# Fitting a helical minibinder to an Arc family DNA-binding protein

A phenylalanine flanked by two acidic residues is the landmark of this site, offering a greasy ring right beside negative charge. It belongs to the target, an Arc family DNA-binding protein from Enterobacterales, and the binder is a 64-residue, three-helix miniprotein. All structures and binding outcomes here are computed estimates, and none has been measured.

Target sequence: MNKMARTDPVFNLRMPSEMKDELAERAKRNGRSMNSEIVQILEDALSGESLNMDAEFLEVFNQATHAQHDTIEEFDAVNEKVDWLINKLMEKIDKESANVRALLKAKQKYAIKKPT

Starting binder: DIAKVDKMFKEFDKASGKSPRAALKTLRKIKQYLRKQRKSGGMSPKELFAALLRLLKFLAPFFQ

Structure prediction before any mutation:
Amino acid sequence: MNKMARTDPVFNLRMPSEMKDELAERAKRNGRSMNSEIVQILEDALSGESLNMDAEFLEVFNQATHAQHDTIEEFDAVNEKVDWLINKLMEKIDKESANVRALLKAKQKYAIKKPT
Amino acid sequence: DIAKVDKMFKEFDKASGKSPRAALKTLRKIKQYLRKQRKSGGMSPKELFAALLRLLKFLAPFFQ
């Protein structure tokens, strides 16, 4: 697990004043510095481990966890639901990875400059 | 058998430290193994359900 260190690289980021104020308010609510709040947002976006799934996915998950489990037919039905759930998670991960790569490319295009 | 299932879940714990995609591939392998045990009769329905429910519990970190 990596810690935020004071010797880490620094970027200067230009943003609208309203965005800065909103980030500062979020950081205060979360008990963090503004820098730590921004880093947390970027870490969440880059990791892709926090996947937001739609209502259909959650319903299928609930059906699978509450299904009867005394017969082979019941096992087969749950097994198909589990396969569907895994496939949907795989698809979501692939989409989120592509979104993260697109955001990194956009960041490079906007003149984000290192401090001199 | 149940001991092999436990070993596969331990391998999943290692895979989850690498990436969500690797973790999901490992979960799919566990599901395929349970499917084979069901066809061969190597595990009872209760054992198969317990393993499948354990597999579902490992899906929970991917929900938000």

That landmark is target Phe75. At the start, binder helix 3 lays hydrophobic side chains along a strip running from this ring past target Val82 to Phe61 and Phe57. Helix 2 brings positive charges to target Asp76, Asp83 and Asp94. Every swap below is made in the binder, and each design is compared with its parent, the best design up to that point.

## The polar edge and the patch around target Phe61

The first design swaps Ser16 to Ala and Arg35 to Lys, and is predicted to bind much better. Position 16, in helix 1, has no lasting contact with the target in either form. In helix 2, Arg35 grazes target Asn79 and Asp83, while Lys35 grazes only Asn79. These contacts don't explain the gain. Alanine may steady helix 1, but neither swap is tested alone. Both carry forward.

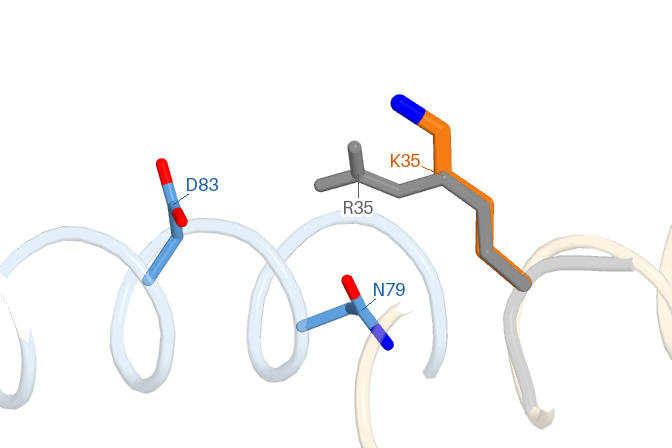
Arg35 to Lys beside target Asn79 and Asp83, with the old side chain gray, the new one orange and target residues blue. In every panel, a dashed line is a polar contact in that particular model; some don't hold up in repeat predictions, and the text doesn't count them.

Next come Lys7 to Ala, Leu48 to Val, Ala60 to Gly and Phe62 to Leu, a set strongly disfavored by the calculation. No reliable binding mode emerges, so we can only reason from the parent. There, Leu48 rests on target Phe75, and Phe62 lies against target Leu89 while forming a backbone hydrogen bond with target Leu51. Smaller side chains could loosen both spots, and glycine could fray helix 3.

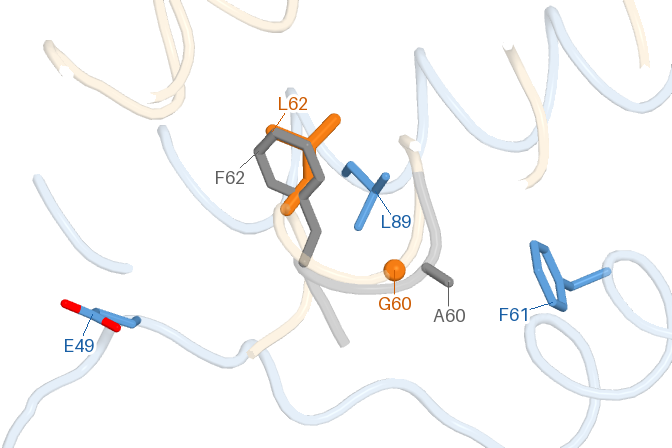
Phe62 to Leu and Ala60 to Gly, overlaid on the parent's pose near target Glu49, Phe61 and Leu89.

Swapping Ala60 to Phe alone has a large negative predicted effect. Alanine only brushes target Phe61, whereas the new ring packs against it, so the contacts by themselves would suggest a gain. One possibility is that the extra bulk keeps the rest of helix 3 from seating well.

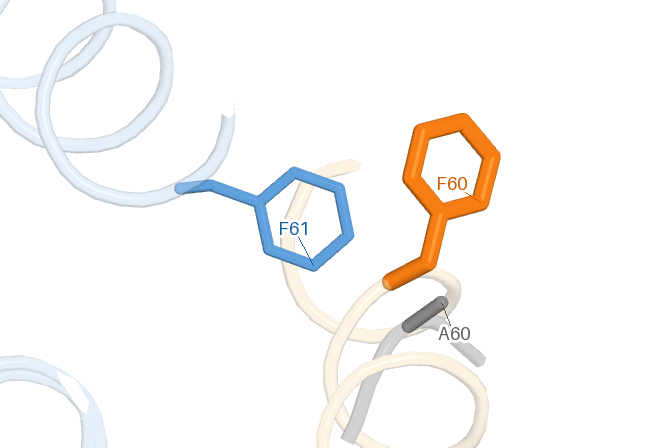
Ala60 to Phe next to target Phe61.

Arg28 to Ser with Phe63 to Met is predicted to weaken binding sharply, and the binder cannot be placed with confidence. In the parent, Arg28 of helix 2 leans on target Ile86 and hydrogen bonds to Asn87. Phe63, at the end of helix 3, nestles among target Met53, Phe57, Leu58 and Phe61. Serine lacks arginine's reach and methionine lacks a flat aromatic face, so either could be responsible.

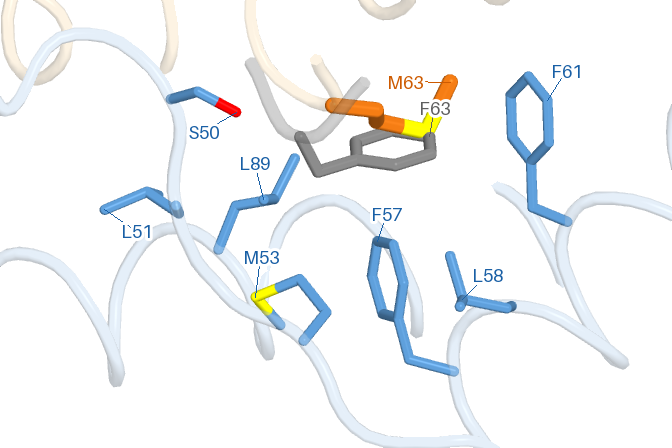
Phe63 to Met, overlaid on the parent's pose among target Met53, Phe57, Leu58 and Phe61.

## Helix 2 and the binder's C-terminus

A design confined to helix 2 swaps Leu24 to Tyr, Lys25 to Val, Leu27 to Phe and Leu34 to Arg. It is predicted to destabilize the complex severely and yields no dependable arrangement. The parent's Leu24 sits on target Leu89 and Met90, with Lys25 also against Met90, and tyrosine may fit that surface poorly. Leu27 and Leu34 hardly reach the target, so replacing them may instead disturb the binder's own packing.

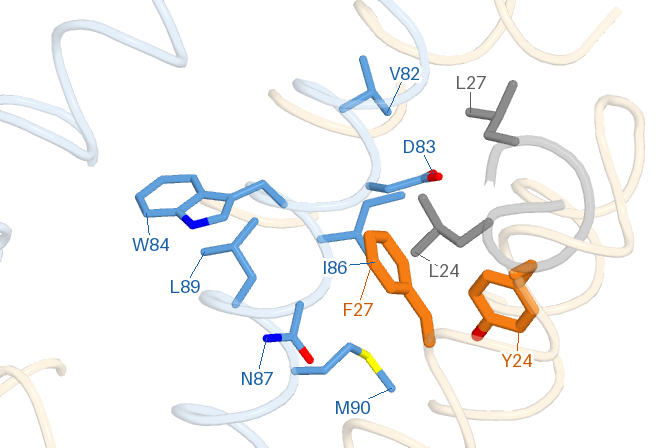
Leu24 to Tyr and Leu27 to Phe, with target residues including Ile86, Leu89 and Met90.

The calculation also heavily disfavors Gln64 to Trp, a single swap at the binder's last residue. Glutamine only skims target Ser50, and with tryptophan the binding mode becomes uncertain. So light a contact doesn't account for the loss, but it warns against assuming that a terminal position is free to change.

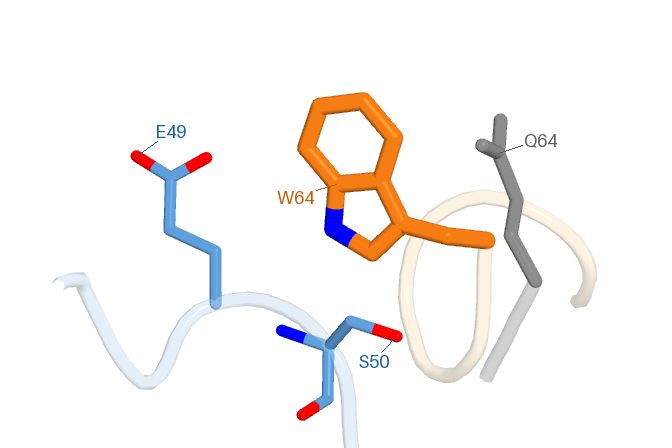
Gln64 to Trp, overlaid on the parent's pose near target Glu49 and Ser50.

With Lys25 to Phe and Leu27 to Glu, the design is predicted to bind far worse. It has no trustworthy pose to inspect. In the parent, Lys25 lies along target Met90 and Leu27 just reaches target Ile86. A carboxylate at position 27 could be costly in such greasy surroundings, although the ring at 25 may share the blame.

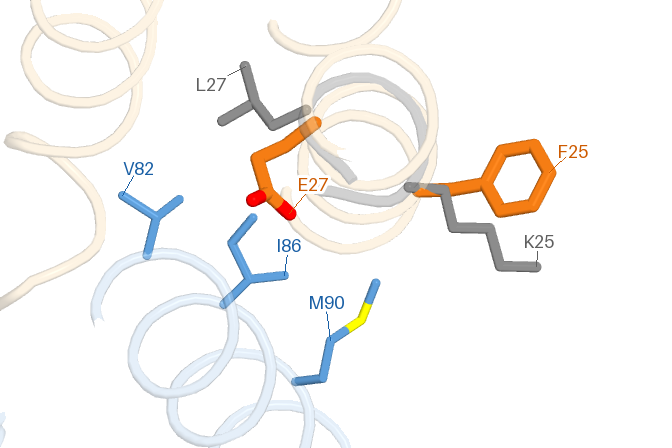
Leu27 to Glu and Lys25 to Phe, overlaid on the parent's pose with target Val82, Ile86 and Met90.

Lys31 to Arg, on its own, is predicted to strengthen binding. This helix 2 lysine already packs against target Asn79, Val82 and Asp83, forming a salt bridge with the aspartate. Arginine keeps all of that and adds a hydrogen bond to Asn79, probably because its broad guanidinium group can serve neighboring polar partners at once. Elsewhere, binder Arg38 gains packing against target Asp76, and binder Leu53 against target His69. This design becomes the parent.

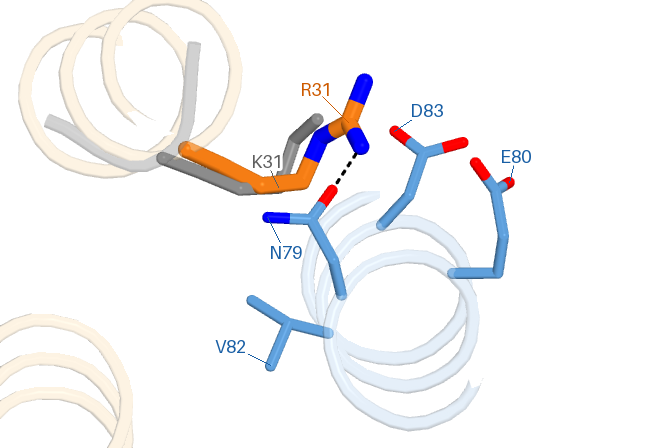
Lys31 to Arg with target Asn79, Glu80, Val82 and Asp83.

## Helix 3 and the surface around target Phe75

Pairing Leu52 to Met with Ala60 to Leu has a strongly negative predicted effect. Leu52 spans target Phe75, Val78, Asn79 and Val82, while methionine gives up Phe75 and Val78 for Asp83 and Ile86. Leu60 now presses on target Phe61 and Leu89, and the binder sits in a different pose. The loss fits the idea that bulk at 60 is unwelcome, though methionine's departure from Phe75 could matter too.

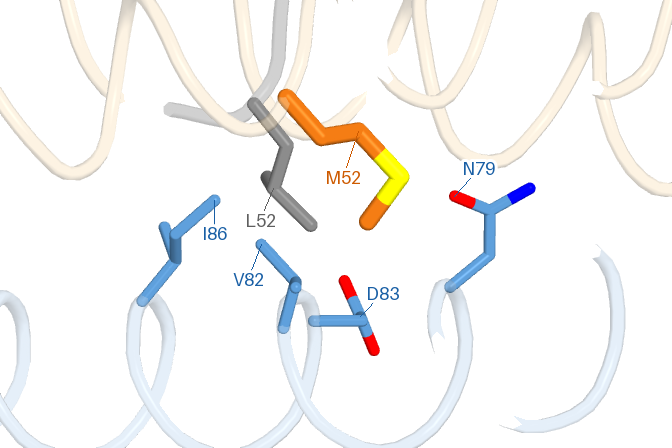
Leu52 to Met near target Asn79, Val82, Asp83 and Ile86, with the parent overlaid on the new pose.

Leu27 to Pro plus Phe49 to Tyr is predicted to weaken binding greatly. Phe49 fits against target His69, Asp70, Glu74 and Phe75. Tyrosine retains only His69 from that set and hydrogen bonds to the backbone of target Ala67. Proline still grazes target Ile86, but it lacks a backbone NH and may distort helix 2, where Lys25 loses its packing on target Met90. The new hydrogen bond and some fresh packing elsewhere apparently cannot compensate.

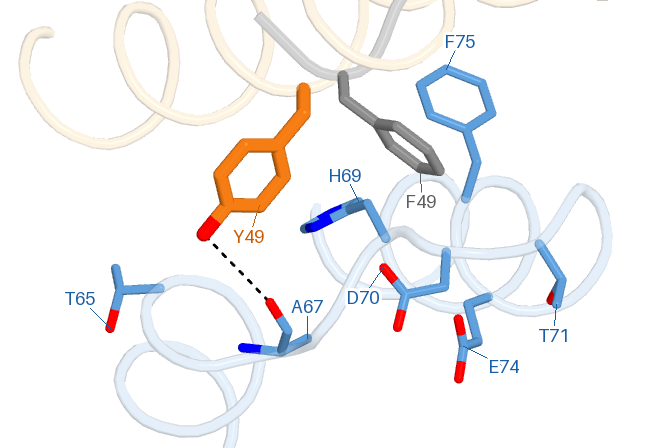
Phe49 to Tyr with target Ala67, His69, Asp70, Glu74 and Phe75.

Another design takes Arg31 to Lys, Phe49 to Asn, Phe62 to Leu and Phe63 to Met, and is disfavored by a wide margin in the calculation. Lys31 drops the hydrogen bond to target Asn79. Asn49 hydrogen bonds to the backbone of target His69 and Thr71 but no longer packs against Asp70 or Glu74. Leu62 scarcely reaches target Leu89, and Met63 loses target Met53 and Leu58. Thinner packing at both ends of helix 3 plausibly adds to the cost of undoing Arg31.

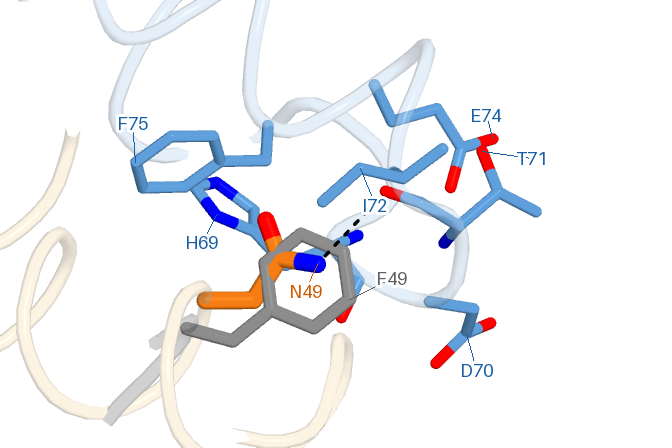
Phe49 to Asn beside target His69, Asp70, Thr71, Glu74 and Phe75.

Combining Asp6 to Asn, Lys25 to Ala, Pro45 to Leu and Arg54 to Lys is predicted to stabilize the complex. Pro45, at the start of helix 3, has no steady target contact in the parent, but leucine reaches target Thr71, Ile72 and Phe75. Binder Arg31 also gains a backbone hydrogen bond to target Asn79. Positions 6 and 54 stay off the interface, while Ala25 and Arg21 give up packing on target Met90. Fuller hydrophobic cover around Phe75 is the likeliest explanation, though no design isolates Leu45. All four swaps pass into the new parent.

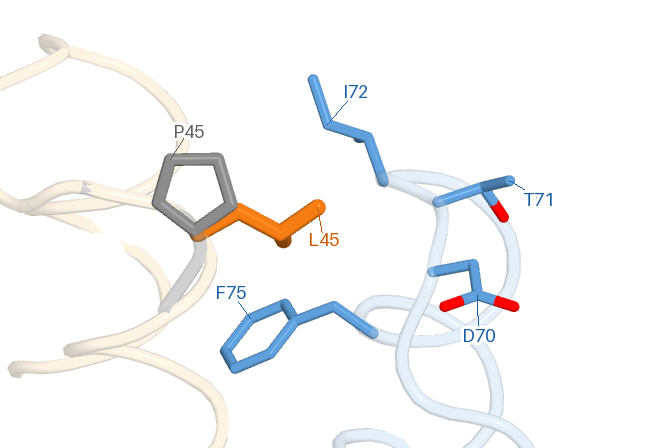
Pro45 to Leu near target Asp70, Thr71, Ile72 and Phe75, with the earlier binder overlaid on the new pose.

## The periphery and the central strip

For Ala15 to Val with Gln32 to Asp, the predicted effect is large and negative. Neither position holds a contact with the target in the parent, and the design finds no convincing pose, so contacts offer no explanation. Both new residues are poorer helix formers, and aspartate adds negative charge to a helix that faces an acidic surface. Either effect might contribute.

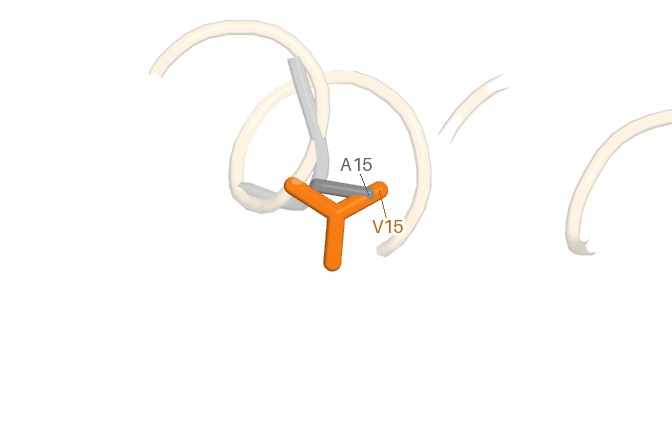
Ala15 to Val, overlaid on the parent's pose, with no target residue close enough to draw.

Swapping Arg31 to Lys, Phe49 to Asn, Leu59 to Ile and Phe63 to Met gives a design predicted to bind much worse. Lys31 keeps the salt bridge to target Asp83 but loses the one this parent makes to Glu80, along with hydrogen bonding to Asn79. Asn49 bonds to the backbone of target His69 while letting go of Glu74 and Phe75. Position 59 shifts from target Ile86 to Phe61, and Met63 misses target Met53. Again a polar residue at 49 trades packing for hydrogen bonding, though its share of the loss is unknown.

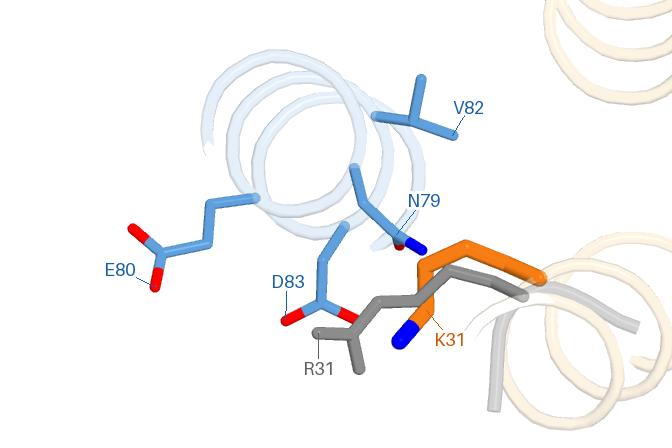
Arg31 to Lys facing target Asn79, Glu80, Val82 and Asp83.

Lys18 to Ser, Arg21 to His, Arg28 to Thr and Leu52 to Phe are together predicted to destabilize the complex substantially. Position 18 stays clear of the target. His21 packs against target Ile93 but replaces the salt bridge to Asp94 with a hydrogen bond. Thr28 only brushes target Ile86 and Met90 and loses the bond to Asn87. Phe52 keeps leucine's partners, while binder Arg31 loses its bridge to target Glu80. The contacts point toward a weaker polar network along helix 2, without ruling out crowding at 52.

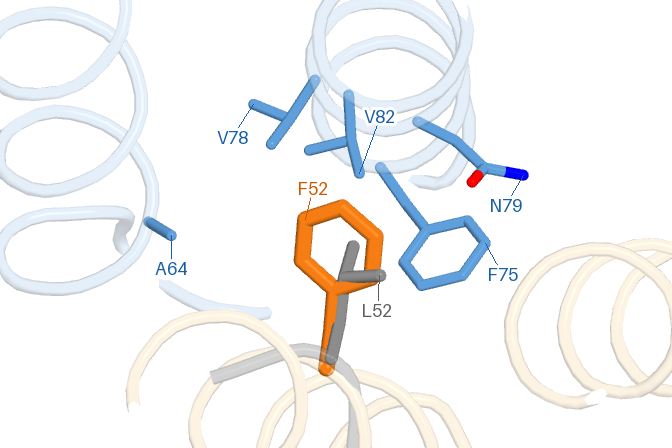
Leu52 to Phe among target Ala64, Phe75, Val78, Asn79 and Val82, with the parent overlaid on the new pose.

A helix 3 design swaps Leu45 to Phe, Leu52 to Ile, Leu59 to Asp and Ala60 to Leu, and the calculation strongly disfavors it. Its placement is too uncertain to read contacts from. Asp59 is a natural suspect, since it puts a charge where leucine lay against target Ile86. However, the swaps at 45 and 52 also reshape the surface that meets target Phe75, and position 60 is enlarged again.

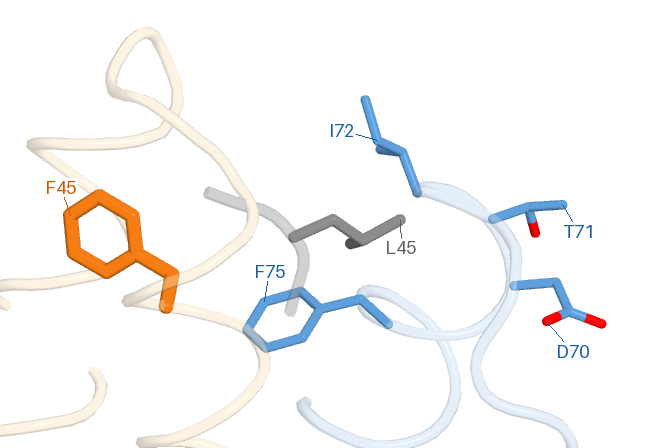
Leu45 to Phe, overlaid on the parent's pose beside target Asp70, Thr71, Ile72 and Phe75.

## The whole interface

The best design overall is the one that introduces Leu45, and it is predicted to bind far better than the starting binder. It differs from the start by Asn6, Ala16, Ala25, Arg31, Lys35, Leu45 and Lys54.

Final binder: DIAKVNKMFKEFDKAAGKSPRAALATLRKIRQYLKKQRKSGGMSLKELFAALLKLLKFLAPFFQ

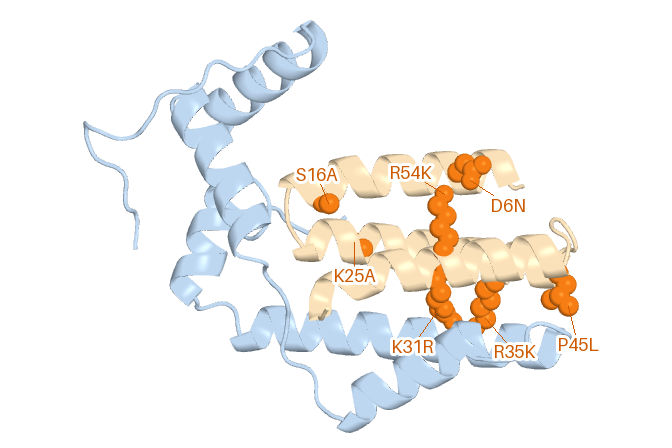
The final complex, with the target pale blue, the binder pale orange and side chains that differ from the start as orange spheres.

The predictions favor a continuous hydrophobic face on binder helix 3. Leu45, Leu48, Phe49 and Leu52 surround target Phe75, and binder Leu55, Leu56 and Leu59 continue across target Val82 and Ile86. At the far end, binder Phe62 meets target Leu89, and binder Phe63 fills the patch around target Phe57 and Phe61.

On helix 2, they favor long, positively charged side chains alongside the hydrophobic Leu24. Arginine at 31 has the cleanest support, and it engages target Asn79, Glu80 and Asp83. Binder Arg21, Lys35 and Arg38 pair with target Asp94, Glu80 and Asp76 respectively, while binder Arg28 hydrogen bonds to target Asn87.

Single swaps argue against phenylalanine at 60 and tryptophan at 64. With less certainty, because those swaps come in groups, the predictions also discourage shortening the interface arginines, replacing the helix 3 phenylalanines, putting acids in place of leucines, and introducing poor helix formers even away from the target.